The target is an adenosylcobalamin biosynthesis, GlcG-related protein from Pseudomonadota.

Target sequence: MLKQSLKSLLVASGLVVAMAPVANAQSLTVDVPRLTLEVNNKIAMETIKACEAKGIPVSVTVVDRNGIIMVQMRDSMAPPVSLPISQKKAYTAVMFNANGSQLVSQAAGALPTLGEGLAFMAGSVTISAGGRLFGAVGVSGAPGGDIDEECAVAGVEAVQMDLEMM

Starting minibinder sequence: MDEFEILMEEFEKFAEKKGGEVNSKEELLEFVKEFSKKNPDSKYLIISFLEYYALTNPSKFDYDEIEEVKQEFLKSQQ

Predicted structure:
């Protein structure tokens, strides 16, 4: 009979399952570049200098992309309470990836009630280059939050060319 | 006691005279003007207090209201 023919047919019908190519393994990690302390410190110092040129003593906080403090500076005449305020401004800017002036409309909503660590007010600037967020700088002590933010802009601009050419 | 702690103690006394809390921009402005008269060279401390107050009392005053108080105070100084 047919037992050999049946076995030959099964073998001939080819149980070779075409294996789809295994997709390239995706990386399980990402590289996260960080600005050096020297760059963060220059941003803070140039920010304070910009406000000093206006006759305004301020506090400045520079945070990394996780909102962790890299540098804090207080002008000798800036009230000590301006220092933690500058931190909250910097933290909020980096967490929402927006300058403080762009976040002012959020101050009237529910977002200020999310926690004590947030400040939805003008006076902070994100530090970005090449489509990448590196951190933010926050400023407190000027007569207006718009003036605080002008000083922060000047501080970031002091390093912006170098950041773009990395 | 630092200058901000002194300001906060004076603010608490002011609030007590107003029935336990400050409920209007006009009352907040009244306080900072009174404090400024008693404490020369307190302009920057008062500005920082107003920002602090906005952050710690978001349900009472929003940022725009606090900015208004800040600007009216600054006008009253010069």
């Amino acid at each position: 009979m047919l037992k050999q023919s049946l076995k030959s047919l099964l073998v001939a019908s080819g149980l070779v399952v075409a294996m789809a190519p295994v997709a390239n393994a995706q990386s399980l990690t990402v590289d996260v570049p960080r600005l050096t302390l020297e760059v963060n410190n220059k941003i803070a110092m140039e920010t304070i200098k910009a406000c000093e040129a206006k006759g305004i003593p301020v506090s400045v906080t520079v945070v990394d992309r996780n909102g962790i403090i890299m540098v804090q500076m207080r002008d000798s005449m800036a009230p000590p309470v301006s220092l933690p305020i500058s931190q909250k401004k910097a933290y909020t800017a980096v967490m929402f990836n927006a300058n403080g002036s762009q976040l002012v409309s959020q101050a009237a909503g529910a977002l200020p009630t999310l926690g004590e660590g947030l400040a939805f007010m003008a006076g902070s600037v994100t530090i970005s280059a090449g489509g990448r967020l590196f951190g933010a700088v926050g400023v407190s002590g000027a007569p207006g939050g718009d003036i605080d933010e002008e000083c922060a802009v000047a501080g970031v601009e002091a390093v912006q060319m170098d950041l773009e050419m990395m | 006691m630092d200058e901000f702690e002194i300001l906060m103690e004076e603010f608490e006394k002011f609030a007590e005279k107003k029935g336990g809390e400050v409920n209007s921009k006009e009352e907040l402005l009244e306080f900072v003007k009174e404090f400024s008269k008693k404490n020369p060279d307190s302009k920057y401390l008062i500005i920082s207090f107003l920002e602090y107050y906005a952050l710690t009392n978001p349900s009472k005053f929003d940022y725009d209201e606090i900015e208004e108080v800040k600007q009216e105070f600054l006008k009253s100084q010069q």

All structures here are modelled, and every effect on binding is a computed judgement of the modelled interface, not a measurement.

## Step 1: Leu74

The change p.Leu74Ile brings a predicted gain and gives the new incumbent. Both side chains, in the binder's fourth helix, rest against Pro143 in a target loop. Isoleucine keeps the nonpolar character that suits a proline ring, but with the partner unchanged, the contacts do not explain the gain.

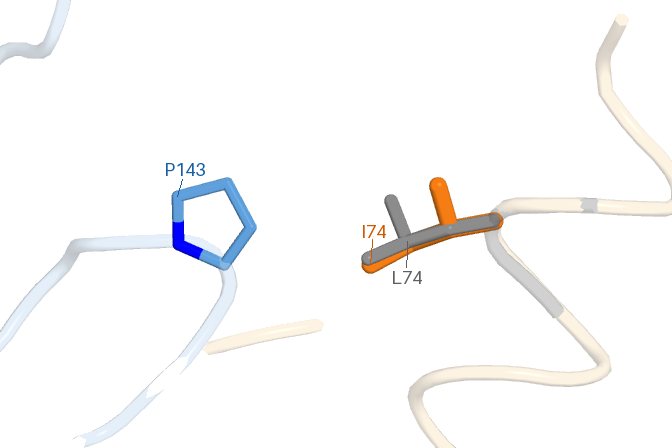
The p.Leu74Ile change beside target Pro143, with the old side chain gray, the new one orange and the target blue. The close-ups each come from a single predicted structure, whose polar contacts are dashed; the discussion ignores those that don't recur across predictions.

## Step 2: Leu45, Glu51 and Gln71

Together, p.Leu45Tyr + p.Glu51Ala + p.Gln71Met give a large predicted loss. In the third helix, Tyr45 keeps leucine's contact with target Pro79 and adds Pro80. Ala51 gives up glutamate's salt bridge to target Lys89 and hydrogen bond to Ser140, while Met71 cannot replace glutamine's hydrogen bond to the target backbone at Pro143. The added nonpolar contact seems a poor trade for these polar links, though this step cannot divide the blame.

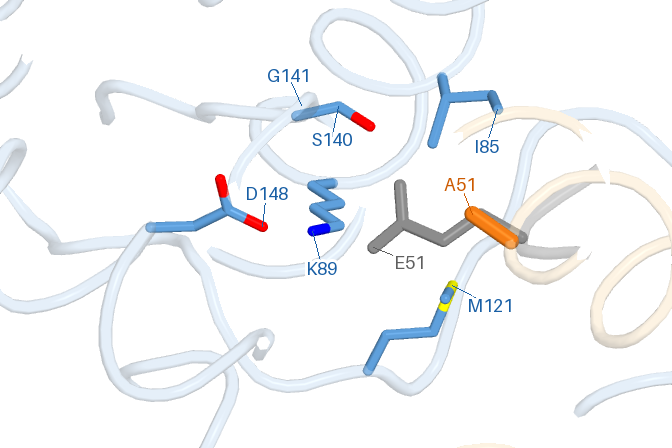
The p.Glu51Ala change among target Ile85, Lys89, Met121, Ser140 and Asp148.

## Step 3: Ser48

A large predicted loss follows p.Ser48Gln. Serine lies on the third helix against target Pro79, and with glutamine the binder cannot be placed with confidence. The helix probably sits too close to the target here to admit a longer side chain.

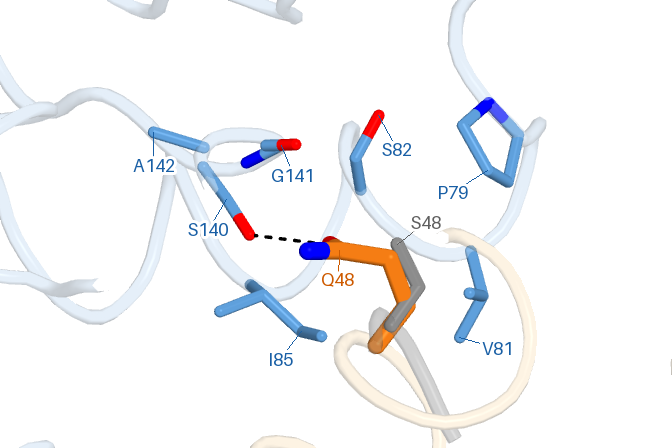
The p.Ser48Gln change near target Pro79, Val81, Ser82 and Ser140.

## Step 4: Tyr44

With p.Tyr44Trp comes a large predicted gain, and this design becomes the incumbent. Tyrosine, in the third helix, lies against target Pro57 and Pro79. Tryptophan keeps both and also reaches Ile56 and Pro143, so its broader ring plausibly covers these nonpolar loop residues better. Elsewhere, binder Glu67 gains a hydrogen bond to the backbone of target Gly145, although it also comes near the like charge of Asp146.

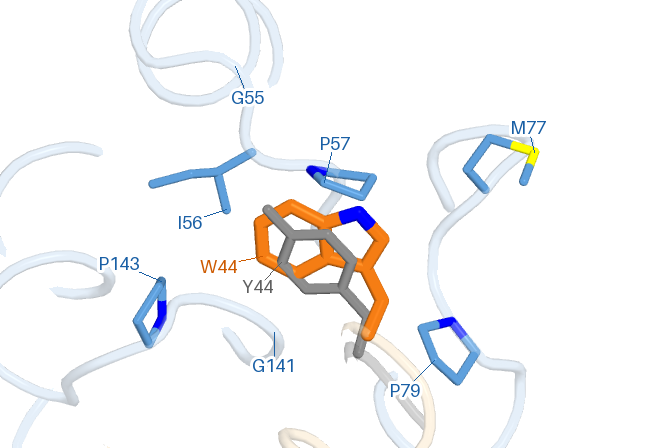
The p.Tyr44Trp change among target Ile56, Pro57, Pro79 and Pro143.

## Step 5: Lys70

The result of p.Lys70Trp is a predicted loss. Lysine, in the fourth helix, only grazes target Ala142 and Pro143, whereas tryptophan settles against Pro143. Meanwhile binder Trp44 loses that proline, Leu45 loses target Pro79, and Glu67 loses its hydrogen bond to target Gly145. The bulky ring appears to win its contact by unsettling the rest of the interface.

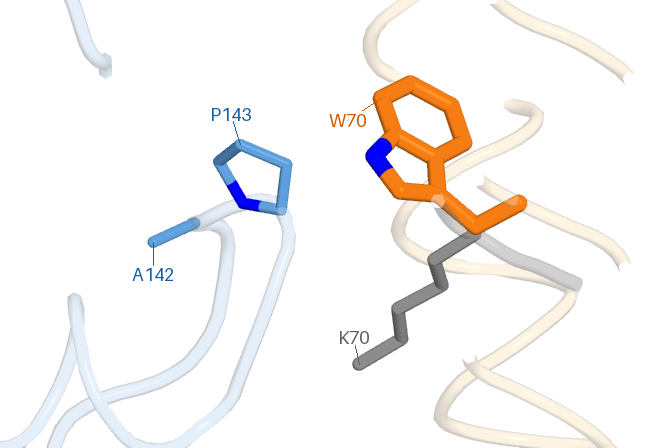
The p.Lys70Trp change beside target Ala142 and Pro143.

## Step 6: Ile47

The change p.Ile47Met is predicted to be neutral, and the incumbent stays. Methionine takes over isoleucine's contact from the third helix to target Pro143. A nonpolar side chain of similar size seems sufficient, whether branched or not.

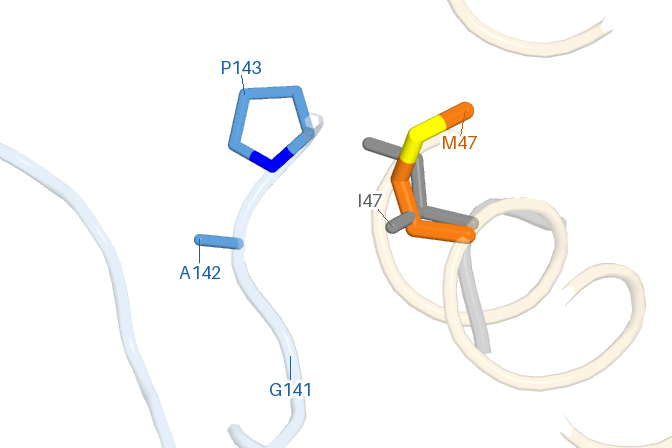
The p.Ile47Met change beside target Gly141, Ala142 and Pro143.

## Step 7: Glu51, Ala54 and Leu55

For p.Glu51Phe + p.Ala54Leu + p.Leu55Phe, the outcome is a large predicted loss. In the incumbent, Glu51 bonds to target Lys89 and Ser140, Ala54 brushes Met121, and Leu55 nestles against Ile85, Ala119 and Met121. The variant has no reliable placement, so its contacts cannot be read. Removing the charge and crowding this face of the third helix are both plausible causes.

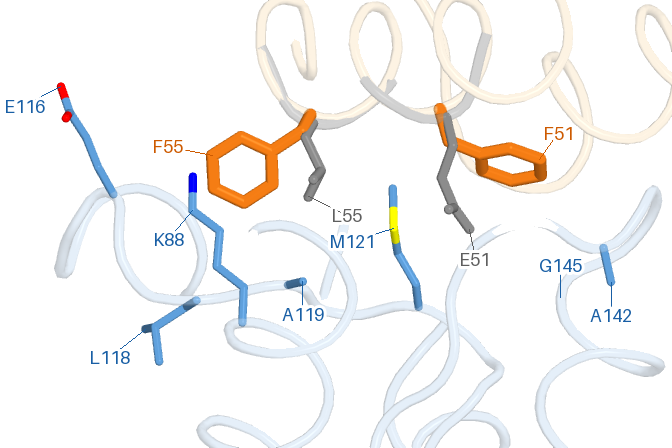
The p.Glu51Phe and p.Leu55Phe changes, laid onto the earlier design's pose, near target Lys88, Ala119, Met121 and Ala142.

## Step 8: Phe4, Ile47 and Lys70

The combination p.Phe4Ile + p.Ile47Asn + p.Lys70Tyr produces a large predicted loss. Beforehand, Phe4 in the first helix touches target Val81, Ile47 touches Pro143, and Lys70 skims the same loop. Afterwards, the binding arrangement is uncertain. A smaller residue at 4, a polar one at 47 and a ring at 70 could each contribute, and their effects cannot be separated.

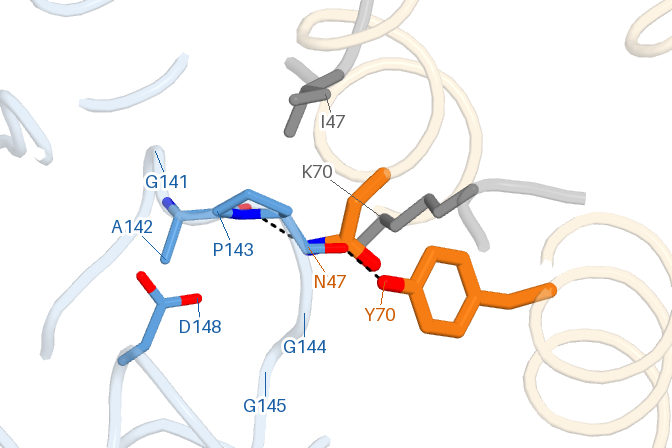
The p.Ile47Asn and p.Lys70Tyr changes near target Ala142, Pro143, Gly144 and Gly145.

## Step 9: Glu51

On its own, p.Glu51Ala causes a large predicted loss. Glutamate lies against target Ile85 and Met121 and directs its carboxylate to Lys89 and Ser140. Alanine is too short for more than glancing contact and forms neither bond. Relief from the nearby negative charge of target Asp148 evidently does not compensate. This change could by itself account for the result of step 2.

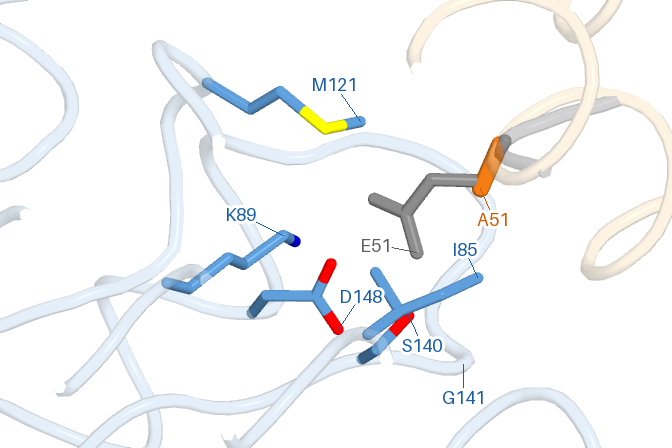
The p.Glu51Ala change with target Ile85, Lys89, Met121 and Ser140.

## Step 10: Leu55, Tyr63 and Lys70

A predicted loss accompanies p.Leu55Tyr + p.Tyr63Pro + p.Lys70Ile. Tyr55 keeps target Met121 but exchanges Ile85 and Ala119 for Lys88. Pro63, in the fourth helix, keeps target Val104 and trades Met121 for Ala107, while Ile70 meets Pro143 more fully than lysine does. Binder Pro58 also picks up target Pro112, and Trp44 parts from Pro143. The rearranged packing may fit less well, but no single change can be held responsible.

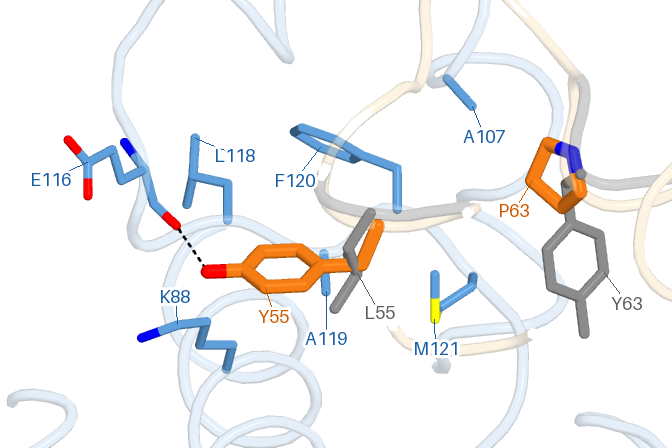
The p.Leu55Tyr and p.Tyr63Pro changes near target Lys88, Ala107, Ala119 and Met121.

## Step 11: Ser24

Predicted binding is essentially unchanged by p.Ser24Thr, so the incumbent remains. Neither side chain makes lasting contact with the target from this binder loop, which fits the lack of effect.

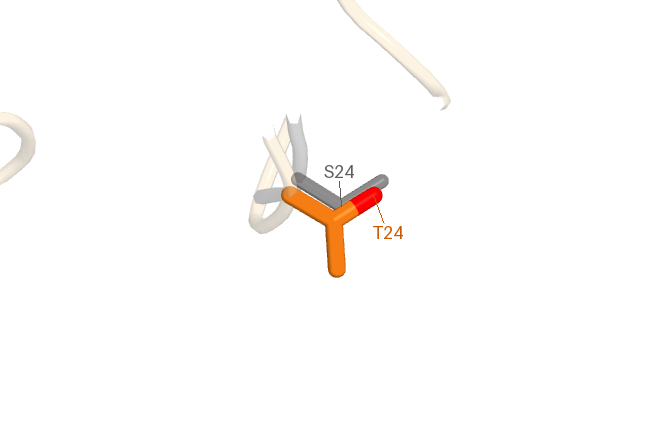
The p.Ser24Thr change, with no target residue close enough to be drawn.

## Step 12: Glu51

The change p.Glu51Gln leads to a large predicted loss. Glutamine has nearly the shape of glutamate, and it retains the contacts with target Ile85 and Met121 and the hydrogen bond to Ser140. Being neutral, it forms no salt bridge with Lys89. Farther away, binder Glu67 loses its bond to target Gly145, and Pro58 gains target Pro112. With so much preserved locally, the missing charge is the likeliest explanation.

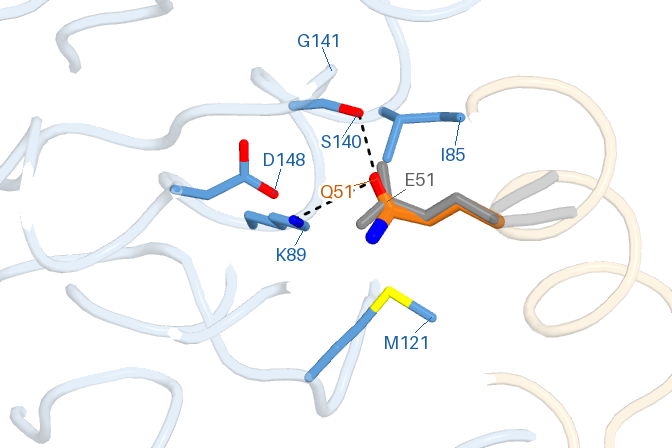
The p.Glu51Gln change among target Ile85, Lys89, Met121 and Ser140.

## Step 13: Leu55

Making p.Leu55Ala yields a predicted loss. Leucine covers the nonpolar patch of target Ile85, Ala119 and Met121, whereas alanine only brushes Leu118 and Met121. Binder Pro58 gains a contact with target Pro112, but that apparently cannot make up for leaving the patch underfilled.

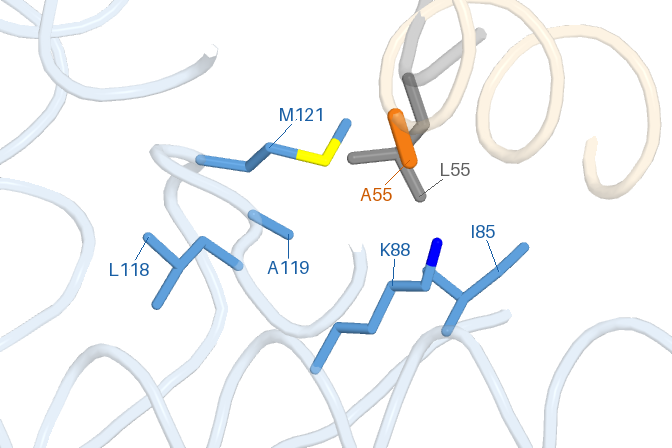
The p.Leu55Ala change near target Ile85, Leu118, Ala119 and Met121.

## Step 14: Leu55

With p.Leu55Trp there is no appreciable predicted gain or loss, and the incumbent is kept. Tryptophan retains all of leucine's partners, extends to target Pro84, Lys88 and Gly117, and donates a hydrogen bond to the Gly117 backbone. The site thus has room for a large ring. Covering the original patch seems to be what counts, since the extra contacts bring no modelled benefit.

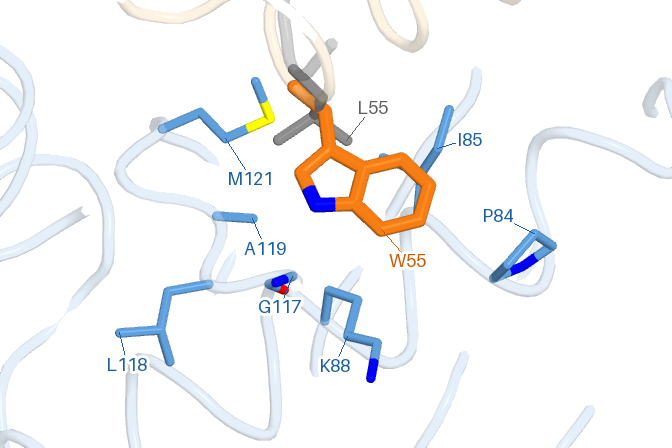
The p.Leu55Trp change among target Pro84, Ile85, Lys88, Gly117, Ala119 and Met121.

## Step 15: Ser24, Leu29 and Ile74

Combining p.Ser24Thr + p.Leu29Val + p.Ile74Val gives a predicted gain, and all are carried into the new incumbent. Position 24 and position 29, in the second helix, have no persistent target contact before or after. Val74 touches target Pro143 more lightly than isoleucine does, and binder Trp44 loses that contact, so the contacts do not explain the improvement. Thr24 is neutral alone, which points toward the valines or the combination without settling the credit.

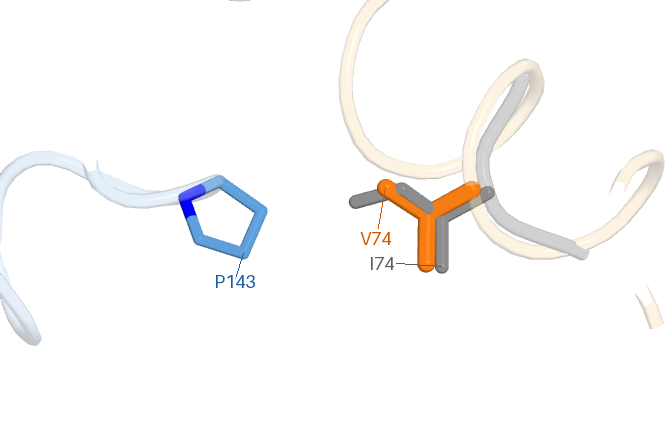
The p.Ile74Val change beside target Pro143.

## Step 16: Ile47

A large predicted loss results from p.Ile47Lys. Isoleucine rests on target Pro143, and with lysine no dependable binding arrangement emerges. Because methionine is tolerated here, the likely difficulty is a charged group against a nonpolar ring. The asparagine of step 8 fits a preference for nonpolar residues, although it is not tested alone.

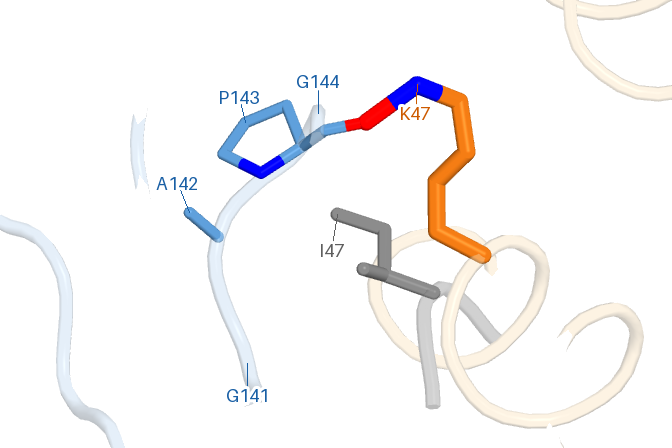
The p.Ile47Lys change near target Gly141, Ala142, Pro143 and Gly144.

## Step 17: Glu51

The change p.Glu51Met incurs a large predicted loss. Methionine keeps target Met121 but loses Ile85 and the bonds to Lys89 and Ser140, while binder Trp44 regains target Pro143. As with alanine and glutamine, the salt bridge is gone, which suggests that neither bulk nor hydrogen bonding replaces the negative charge.

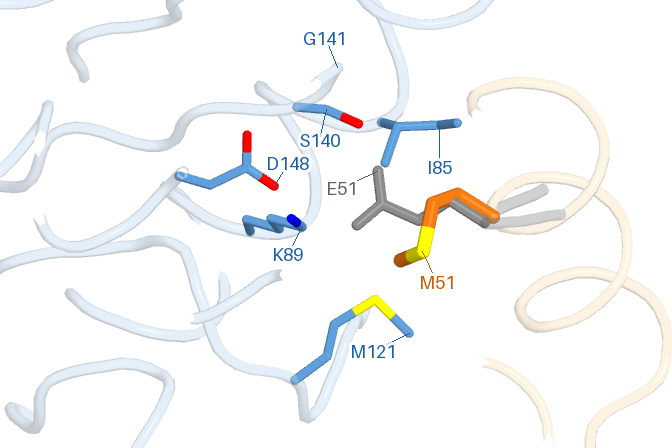
The p.Glu51Met change among target Ile85, Lys89, Met121 and Ser140.

## What the target favors

The best design is the incumbent from step 15, carrying p.Ser24Thr + p.Leu29Val + p.Tyr44Trp + p.Leu74Val. It shows a large predicted gain over the start, and its interface is modelled with confidence.

Final sequence: MDEFEILMEEFEKFAEKKGGEVNTKEELVEFVKEFSKKNPDSKWLIISFLEYYALTNPSKFDYDEIEEVKQEFVKSQQ

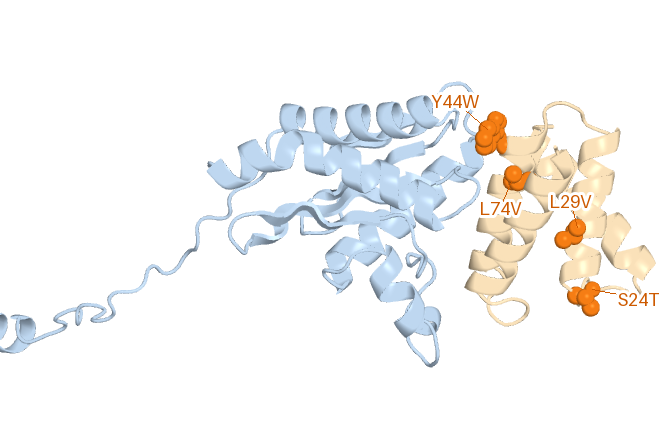
The final complex, with the target pale blue, the binder pale orange and the side chains that differ from the start as orange spheres.

The predictions favor an interface built on the binder's third helix, with glutamate at 51 facing target Lys89 and Ser140. They favor tryptophan at 44 over target Ile56, Pro57 and Pro79, isoleucine or methionine at 47 against Pro143, and a small residue such as serine at 48. Position 55 does best with leucine or tryptophan covering target Ile85, Ala119 and Met121.

Around this core, binder Phe4 and Tyr52 meet target Val81, Leu45 meets Pro79, and Tyr63 meets Val104 and Met121. Binder Glu67 and Gln71 hydrogen-bond to the target backbone at Gly145 and Pro143. None of these supporting residues is varied alone, so their requirements are less certain, as is the contribution of Val74.

The predictions argue against removing the charge at binder position 51, adding one at 47, lengthening 48, trimming 55 to alanine or placing tryptophan at 70. Extra contacts alone do not assure a predicted gain, especially when they come at the expense of existing ones.